# Changing a nanobody against the mRNA interferase YoeB

Target, YoeB from the Microgenomates group: MIAKFSPQLQKELEKIYQKEKKLSDRIEKQIELFEENSKHPSLRTHKLSGNLKDMWSISVTSSMRMIYMKLDEDNALFVKIGTHDEVYEK

Starting nanobody: EVQLVESGGGLVQPGGSLRLSCAASGYPFFLLSMGWYRQAPGKGREFVAAITSRGSTNYADSVKGRFTISRDNSKNTVYLQMNSLRAEDTAVYYCAARDGRRPDPIYWGQGTQVTVSS

The two are predicted to dock like this:
């Protein structure tokens, strides 16, 4: 699976890299795992429902998730990062 | 779309030095592994140096000890410091990038000419 990032998320991730090095390291690890195997158990990948149907979630930390949509069988567009409440309240 | 823009090429005498730069945009830079490749006239493109997203480096045997790859994530830029240049280093140098741990680069710059001549 190829990970792509929305322009807004790109800016957010670069801010995280500047301010939160441990989180940016964890993001890097989880994206590497996602591209090797999008169903790797440590990603806890699952499809969302409700207002976020047709989107998918992966774990970054115990409290932080990233949200993506499948563009096709091989491409995923990541659009959000945040805590459970931050991701689902949008 | 990922864009890579090289600069710093030019004409230099044997034994001289050049520093190449490559500015990247369109992807979170800290997630990219970066590399330099070169192509001399009449030859295939060959690996020169790579630096992973986490800063680990690797070099072709022909450039070890003379070339140093580095990155500055605050400027979204990768560098190639080339010292003790030789005529056989003459080539077009290409910046390349890959995301994650993929074996081959996905993104390529336009290239910058390096000419080592007395």
């Amino acid at each position: 699976m190829i990970a792509k990032f929305s322009p807004q998320l790109q800016k957010e991730l670069e801010k995280i890299y500047q301010k939160e090095k441990k989180l940016s390291d964890r993001i890097e690890k989880q994206i590497e795992l996602f591209e090797e195997n999008s169903k790797h158990p440590s990603l806890r990948t699952h499809k969302l429902s409700g207002n976020l149907k047709d989107m998918w979630s992966i774990s970054v930390t115990s409290s932080m998730r990233m949200i993506y949509m499948k563009l096709d069988e091989d491409n995923a567009l990541f659009v959000k990062i945040g805590t459970h409440d931050e991701v689902y309240e949008k | 779309e990922v864009q890579l823009v090289e600069s710093g090429g030019g004409l230099v005498q044997p034994g001289g030095s050049l520093r190449l730069s490559c500015a990247a945009s369109g992807y979170p830079f800290f997630l990219l592994s970066m590399g330099w490749y070169r192509q001399a006239p009449g030859k295939g493109r060959e690996f020169v140096a790579a630096i992973t997203s986490r800063g680990s480096t690797n070099y072709a045997d022909s450039v070890k000890g003379r070339f140093t790859i580095s990155r500055d994530n605050s400027k979204n830029t990768v560098y190639l410091q080339m010292n003790s240049l030789r005529a056989e280093d003459t080539a077009v140098y290409y910046c390349a990038a890959r995301d994650g741990r993929r074996p081959d680069p996905i993104y390529w710059g336009q290239g910058t000419q390096v000419t080592v001549s007395s």

The site is largely helical, running from target Q10 to E36, and includes a strand carrying target F5. The binder meets it with all three CDR loops and framework residue N73. Numbering is sequential along each chain. All structures here are modelled, and every effect on binding is predicted from them rather than measured.

## Round 1: Y27H

Q: Binder Y27, in CDR1, rests against target F5 and hydrogen-bonds to the backbone of target A3. Is Y27H predicted to be affinity-enhancing, affinity-reducing or affinity-neutral?

A: Affinity-enhancing, so this becomes the working design. Histidine keeps only the F5 contact. Elsewhere, binder F29 gains a backbone hydrogen bond to target E14 and binder D99 meets target E35, while a salt bridge to target E36 and packing against target I2 disappear. The smaller ring may let CDR1 settle better.

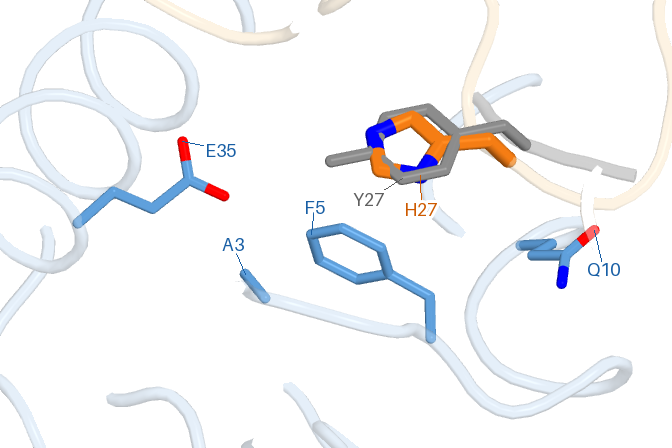
Y27H near target A3, F5, Q10 and E35, with the old side chain gray, the new one orange and target residues blue. Each close-up shows one of several predicted models, with close polar atoms joined by dashes; the text goes by what most predictions agree on, which may be fewer bonds.

## Round 2: L31Q+S53E+G100L

Q: Binder L31 (CDR1) lies against target F5 and E28, binder S53 (CDR2) hydrogen-bonds to E28, and binder G100 (CDR3) grazes target E32 and E35. Will YoeB be bound less tightly after L31Q+S53E+G100L?

A: Yes, far less tightly, the prediction says. No reliable binding pose emerges. Glutamate beside target E28 could be repelled, but the changes cannot be judged separately.

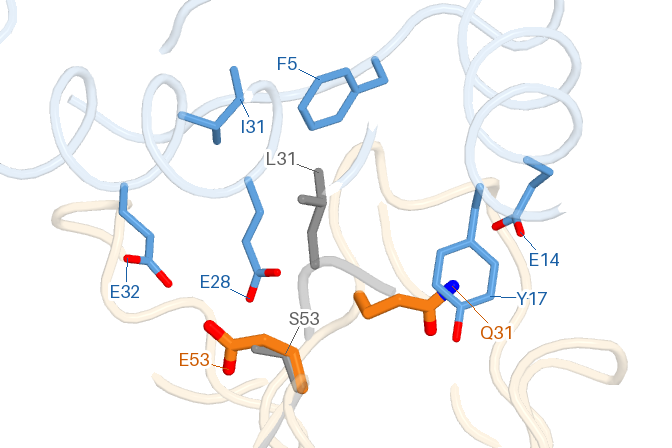
L31Q+S53E laid onto the earlier pose, near target F5, E28 and E32.

## Round 3: R102G

Q: Binder R102, in CDR3, hydrogen-bonds to the backbone of target M1. Does R102G improve or worsen predicted binding?

A: Worsens it. Glycine makes no lasting target contact, probably because it lacks arginine's reach.

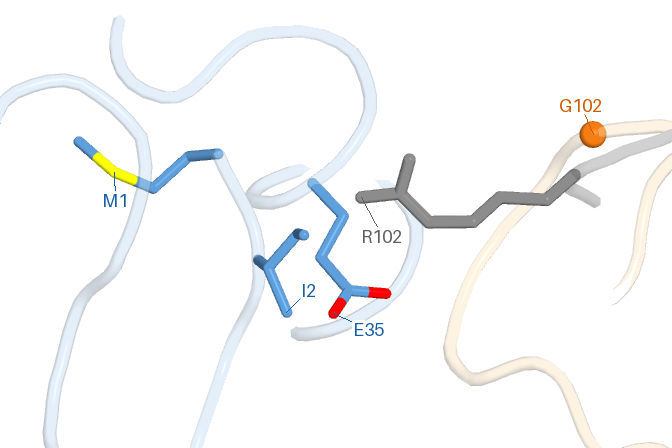
R102G with target M1, I2 and E35.

## Round 4: H27V

Q: Binder H27 sits against target F5. Should H27V be classed as enhancing, reducing or neutral for computed affinity?

A: Strongly reducing. The nanobody cannot be placed with confidence. Short, branched valine may be a poor substitute for a flat ring against phenylalanine.

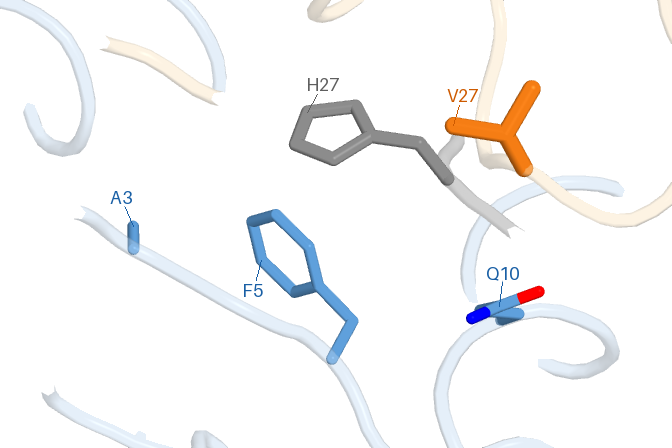
H27V with target A3, F5 and Q10.

## Round 5: Y107F

Q: Binder Y107, in CDR3, just brushes target I2. Is looser binding expected after Y107F?

A: Yes, looser. Phenylalanine has no consistent target contact. Such a marginal interaction does not explain why removing the hydroxyl matters.

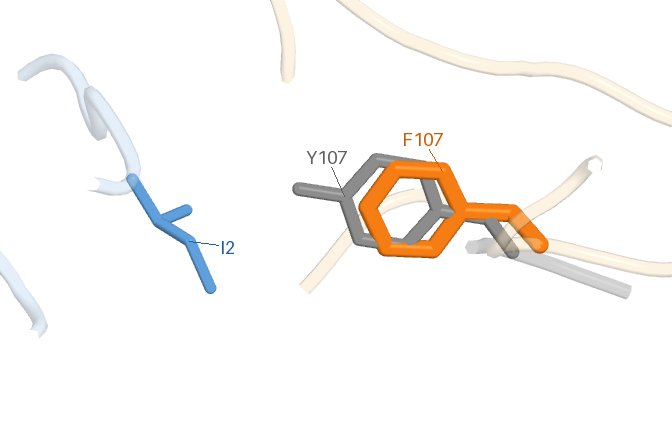
Y107F with target I2.

## Round 6: H27F

Q: Binder H27 offers target F5 a small, polar ring. Does H27F improve or worsen modelled binding?

A: Worsens it. Phenylalanine still meets F5 and adds a backbone hydrogen bond to target Q10, while binder R101 and R102 gain packing against target E32 and I2. These gains leave the decline unexplained, though histidine's size or polarity may fit better.

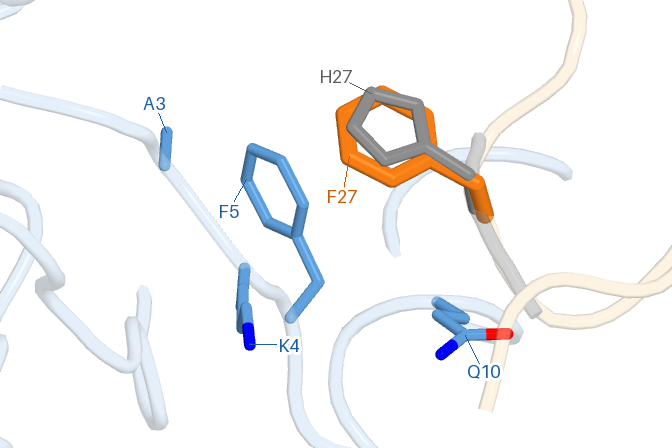
H27F with target A3, K4, F5 and Q10.

## Round 7: S53T

Q: Binder S53 hydrogen-bonds to target E28. How would you categorise the predicted effect of S53T?

A: Affinity-enhancing, and it joins the working design. Threonine keeps the hydrogen bond and also packs against E28. Its extra methyl group probably adds contact while the hydroxyl still serves the carboxylate.

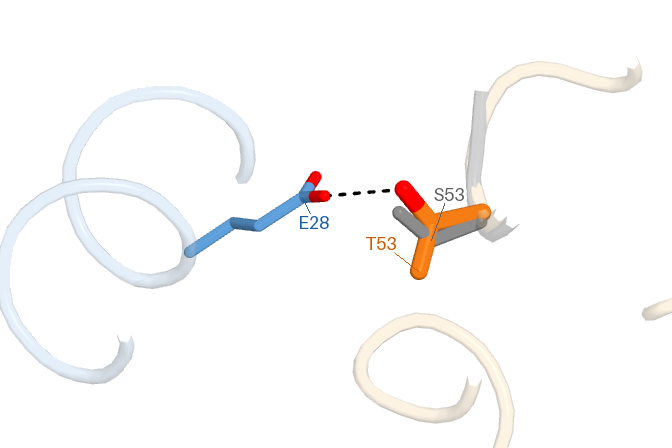
S53T with target E28.

## Round 8: P28Y

Q: Binder P28, in CDR1, nestles among target F5, Q10 and L13. Will the target be held less tightly after P28Y?

A: Yes, much less tightly in the model, with no convincing pose. Tyrosine is probably too bulky here, and the loop may also need proline's rigidity.

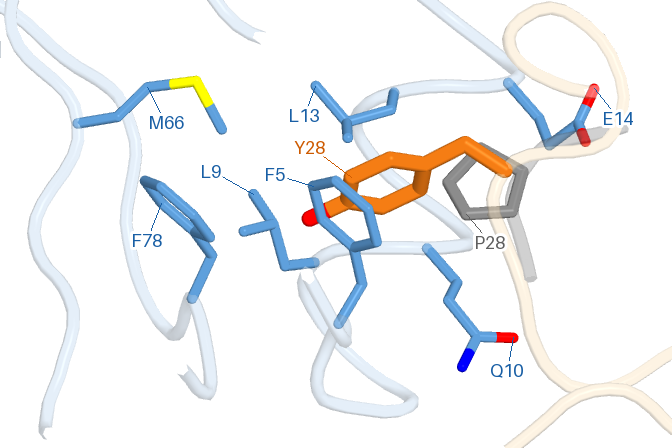
P28Y laid onto the earlier pose, near target F5, Q10 and L13.

## Round 9: R54I

Q: In the working design, binder R54 (CDR2) only skims target E28. Does R54I improve or worsen predicted binding?

A: Worsens it greatly, leaving the pose uncertain. The faint contact explains little, but a positive charge may be useful near this acidic helix.

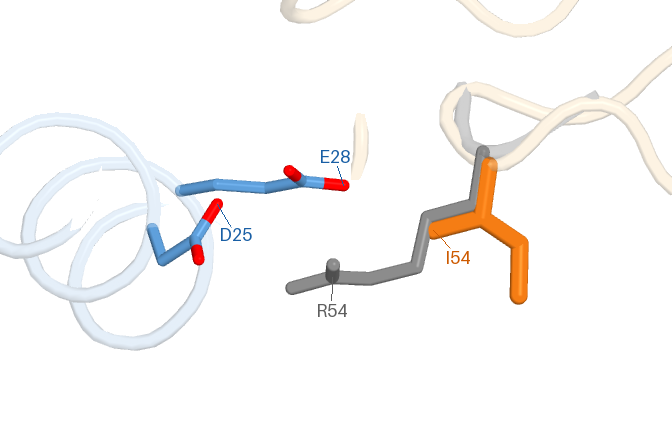
R54I laid onto the earlier pose, near target D25 and E28.

## Round 10: R54M

Q: R54M replaces the same binder arginine, at the edge of target E28, with a long, uncharged side chain. Is the expected effect on affinity enhancing, reducing or neutral?

A: Sharply reducing. Again no dependable pose appears. Length alone seems insufficient, which points to arginine's charged tip.

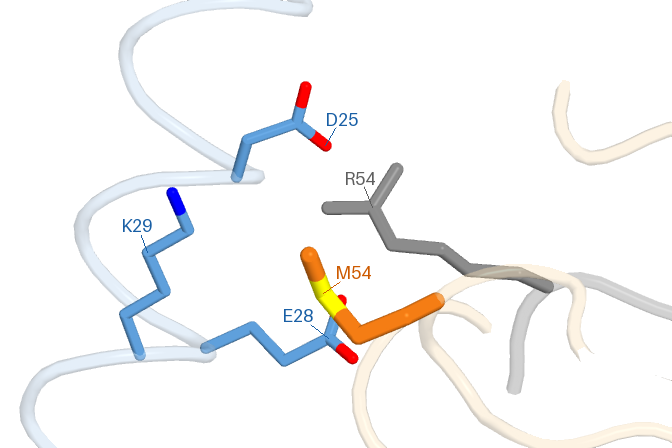
R54M with target D25, E28 and K29.

## Round 11: H27Q

Q: Binder H27 leans on target F5. Is YoeB predicted to be bound less tightly after H27Q?

A: Yes, far less tightly, and the model finds no clear placement. Glutamine is polar like histidine but has no ring, suggesting that shape matters here.

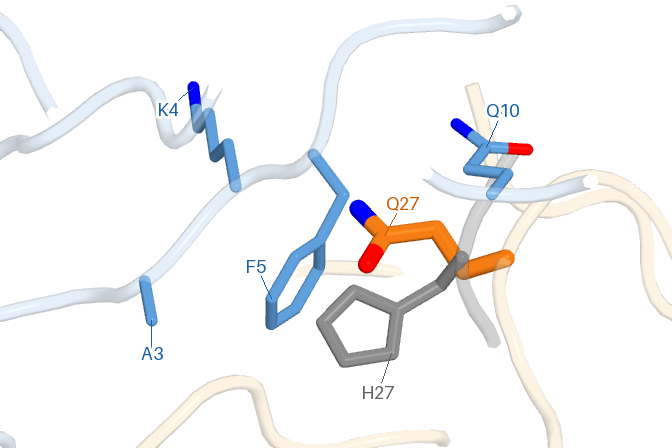
H27Q with target A3, K4, F5 and Q10.

## Round 12: N58E+D99T+P105F

Q: Binder D99 (CDR3) presses against target E35, which is also negative. Binder N58 (CDR2) and P105 (CDR3) make no regular target contact. Does N58E+D99T+P105F improve or worsen computed binding?

A: Improves it, and all three enter the working design. Binder T99 hydrogen-bonds to target E35, while binder E58 and F105 form no stable contacts. Binder H27 gains a backbone hydrogen bond to target Q10, and binder F30 meets target S24. Relief of charge repulsion is a plausible cause, but this round does not isolate it.

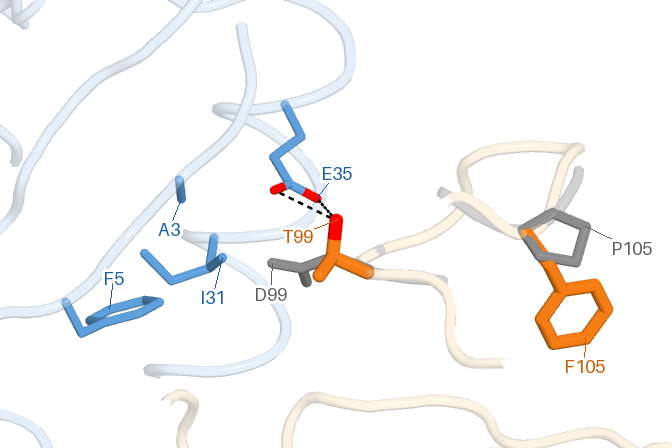
D99T+P105F with target A3, F5, I31 and E35.

## Round 13: L31V

Q: Binder L31 spans target F5 and E28. Is L31V predicted to enhance affinity, reduce it or leave it unchanged?

A: Reduce it, by a wide margin. Valine touches E28 but loses F5, and binder G100 loses its backbone hydrogen bond to target E35. The shorter side chain apparently cannot bridge helix and strand.

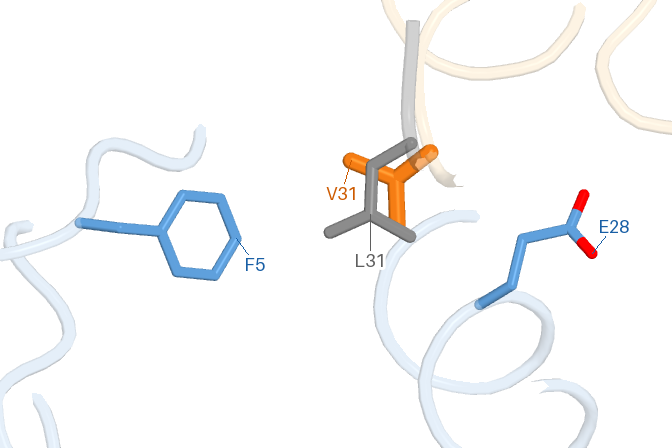
L31V with target F5 and E28.

## Round 14: H27Y+R54N+T99L

Q: Binder H27 contacts target F5 and Q10, binder R54 now forms a salt bridge with target E28, and binder T99 hydrogen-bonds to target E35. Will modelled binding be weaker after H27Y+R54N+T99L?

A: Yes, much weaker. Tyrosine keeps histidine's contacts, asparagine loses the salt bridge, and leucine merely rests against E35. Binder R102 also gains packing there, but binder G100 loses its hydrogen bond. Lost polar contacts may be responsible, though no single change can be blamed.

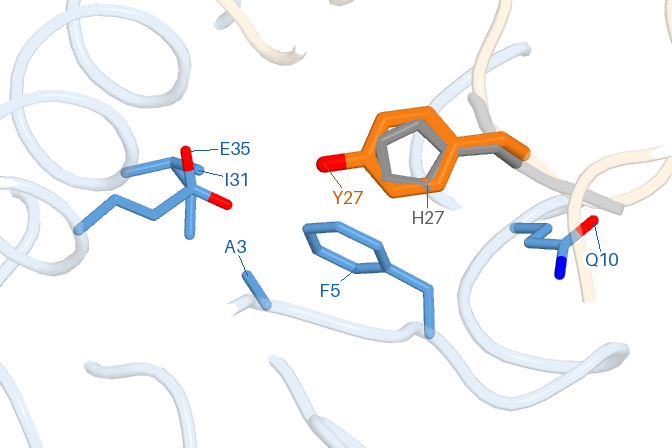
H27Y with target A3, F5, Q10, I31 and E35.

## Round 15: F30M+T99Y+I106L

Q: Binder F30 (CDR1) fits against target L13, Y17 and S24, binder T99 hydrogen-bonds to target E35, and binder I106 (CDR3) lightly touches target I2. Does F30M+T99Y+I106L improve or worsen predicted binding?

A: Worsens it severely, with no trustworthy pose. Losing the ring at binder position 30 or crowding position 99 could each contribute.

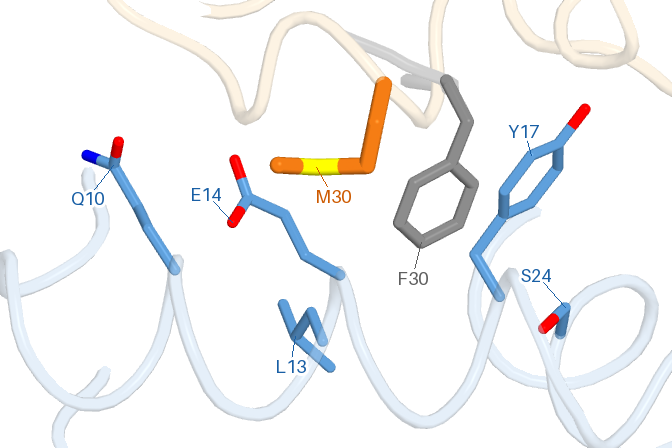
F30M with target Q10, L13, E14, Y17 and S24.

## Round 16: F105P

Q: Binder F105 has no persistent target contact. Is F105P, which restores the starting residue, enhancing, reducing or neutral for predicted affinity?

A: Enhancing, and it is kept. Proline makes no lasting contact either, so contacts offer no explanation; it may stiffen CDR3. This suggests that the gain in round 12 comes from N58E, D99T or both.

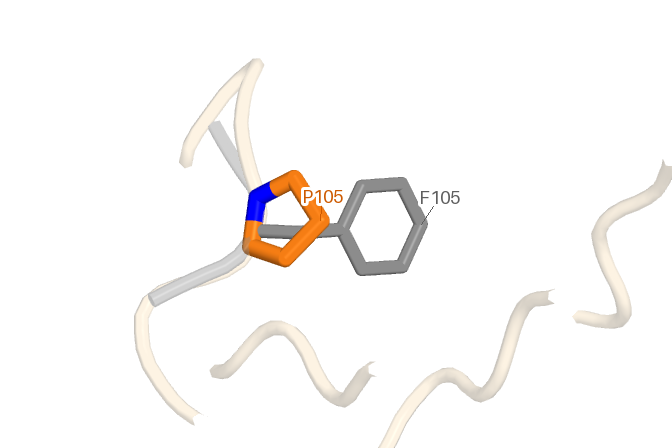
F105P, with no target residue close enough to be drawn.

## The resulting design: Y27H+S53T+N58E+D99T

The best design overall has a confidently modelled interface and is predicted to bind far better than the starting nanobody.

Its sequence: EVQLVESGGGLVQPGGSLRLSCAASGHPFFLLSMGWYRQAPGKGREFVAAITTRGSTEYADSVKGRFTISRDNSKNTVYLQMNSLRAEDTAVYYCAARTGRRPDPIYWGQGTQVTVSS

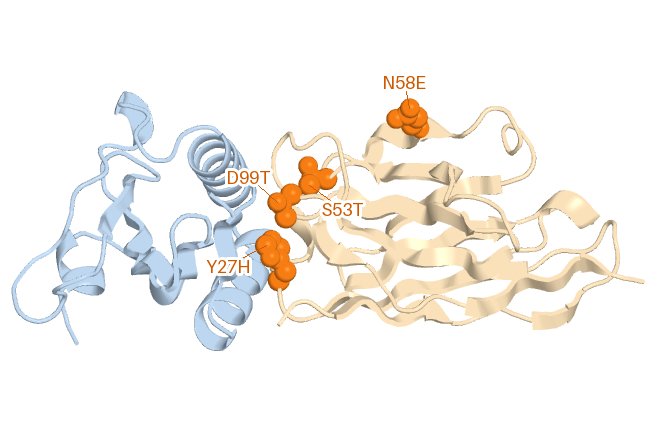
The whole final complex, with the target pale blue, the binder pale orange and side chains that differ from the start as orange spheres.

## What this target wants from a binder

The predictions favor a closely fitted CDR1 over target F5, L13 and Y17. In the binder, that means histidine's small ring at 27, proline at 28 and leucine's reach at 31. Binder F30 adds aromatic packing, though it is never changed alone. The loop's backbone hydrogen-bonds to target Q10 and E14, and binder N73 to target Y17.

Along the target's acidic stretch, they favor hydroxyl groups and positive charge. Binder T53 pairs with target E28, binder T99 and the G100 backbone with target E35, and binder R101 with target E32 and E36. Arginine is also preferred at binder position 54, despite its intermittent contact, and at 102, which reaches the backbone of target M1.

The predictions argue against losing the ring or enlarging it at binder position 27, adding bulk at 28, shortening 31, removing the arginine at 54 or 102, and dropping the hydroxyl at 107. Acidic side chains facing target E28 or E35 also look unfavorable, although that evidence comes only from combined changes.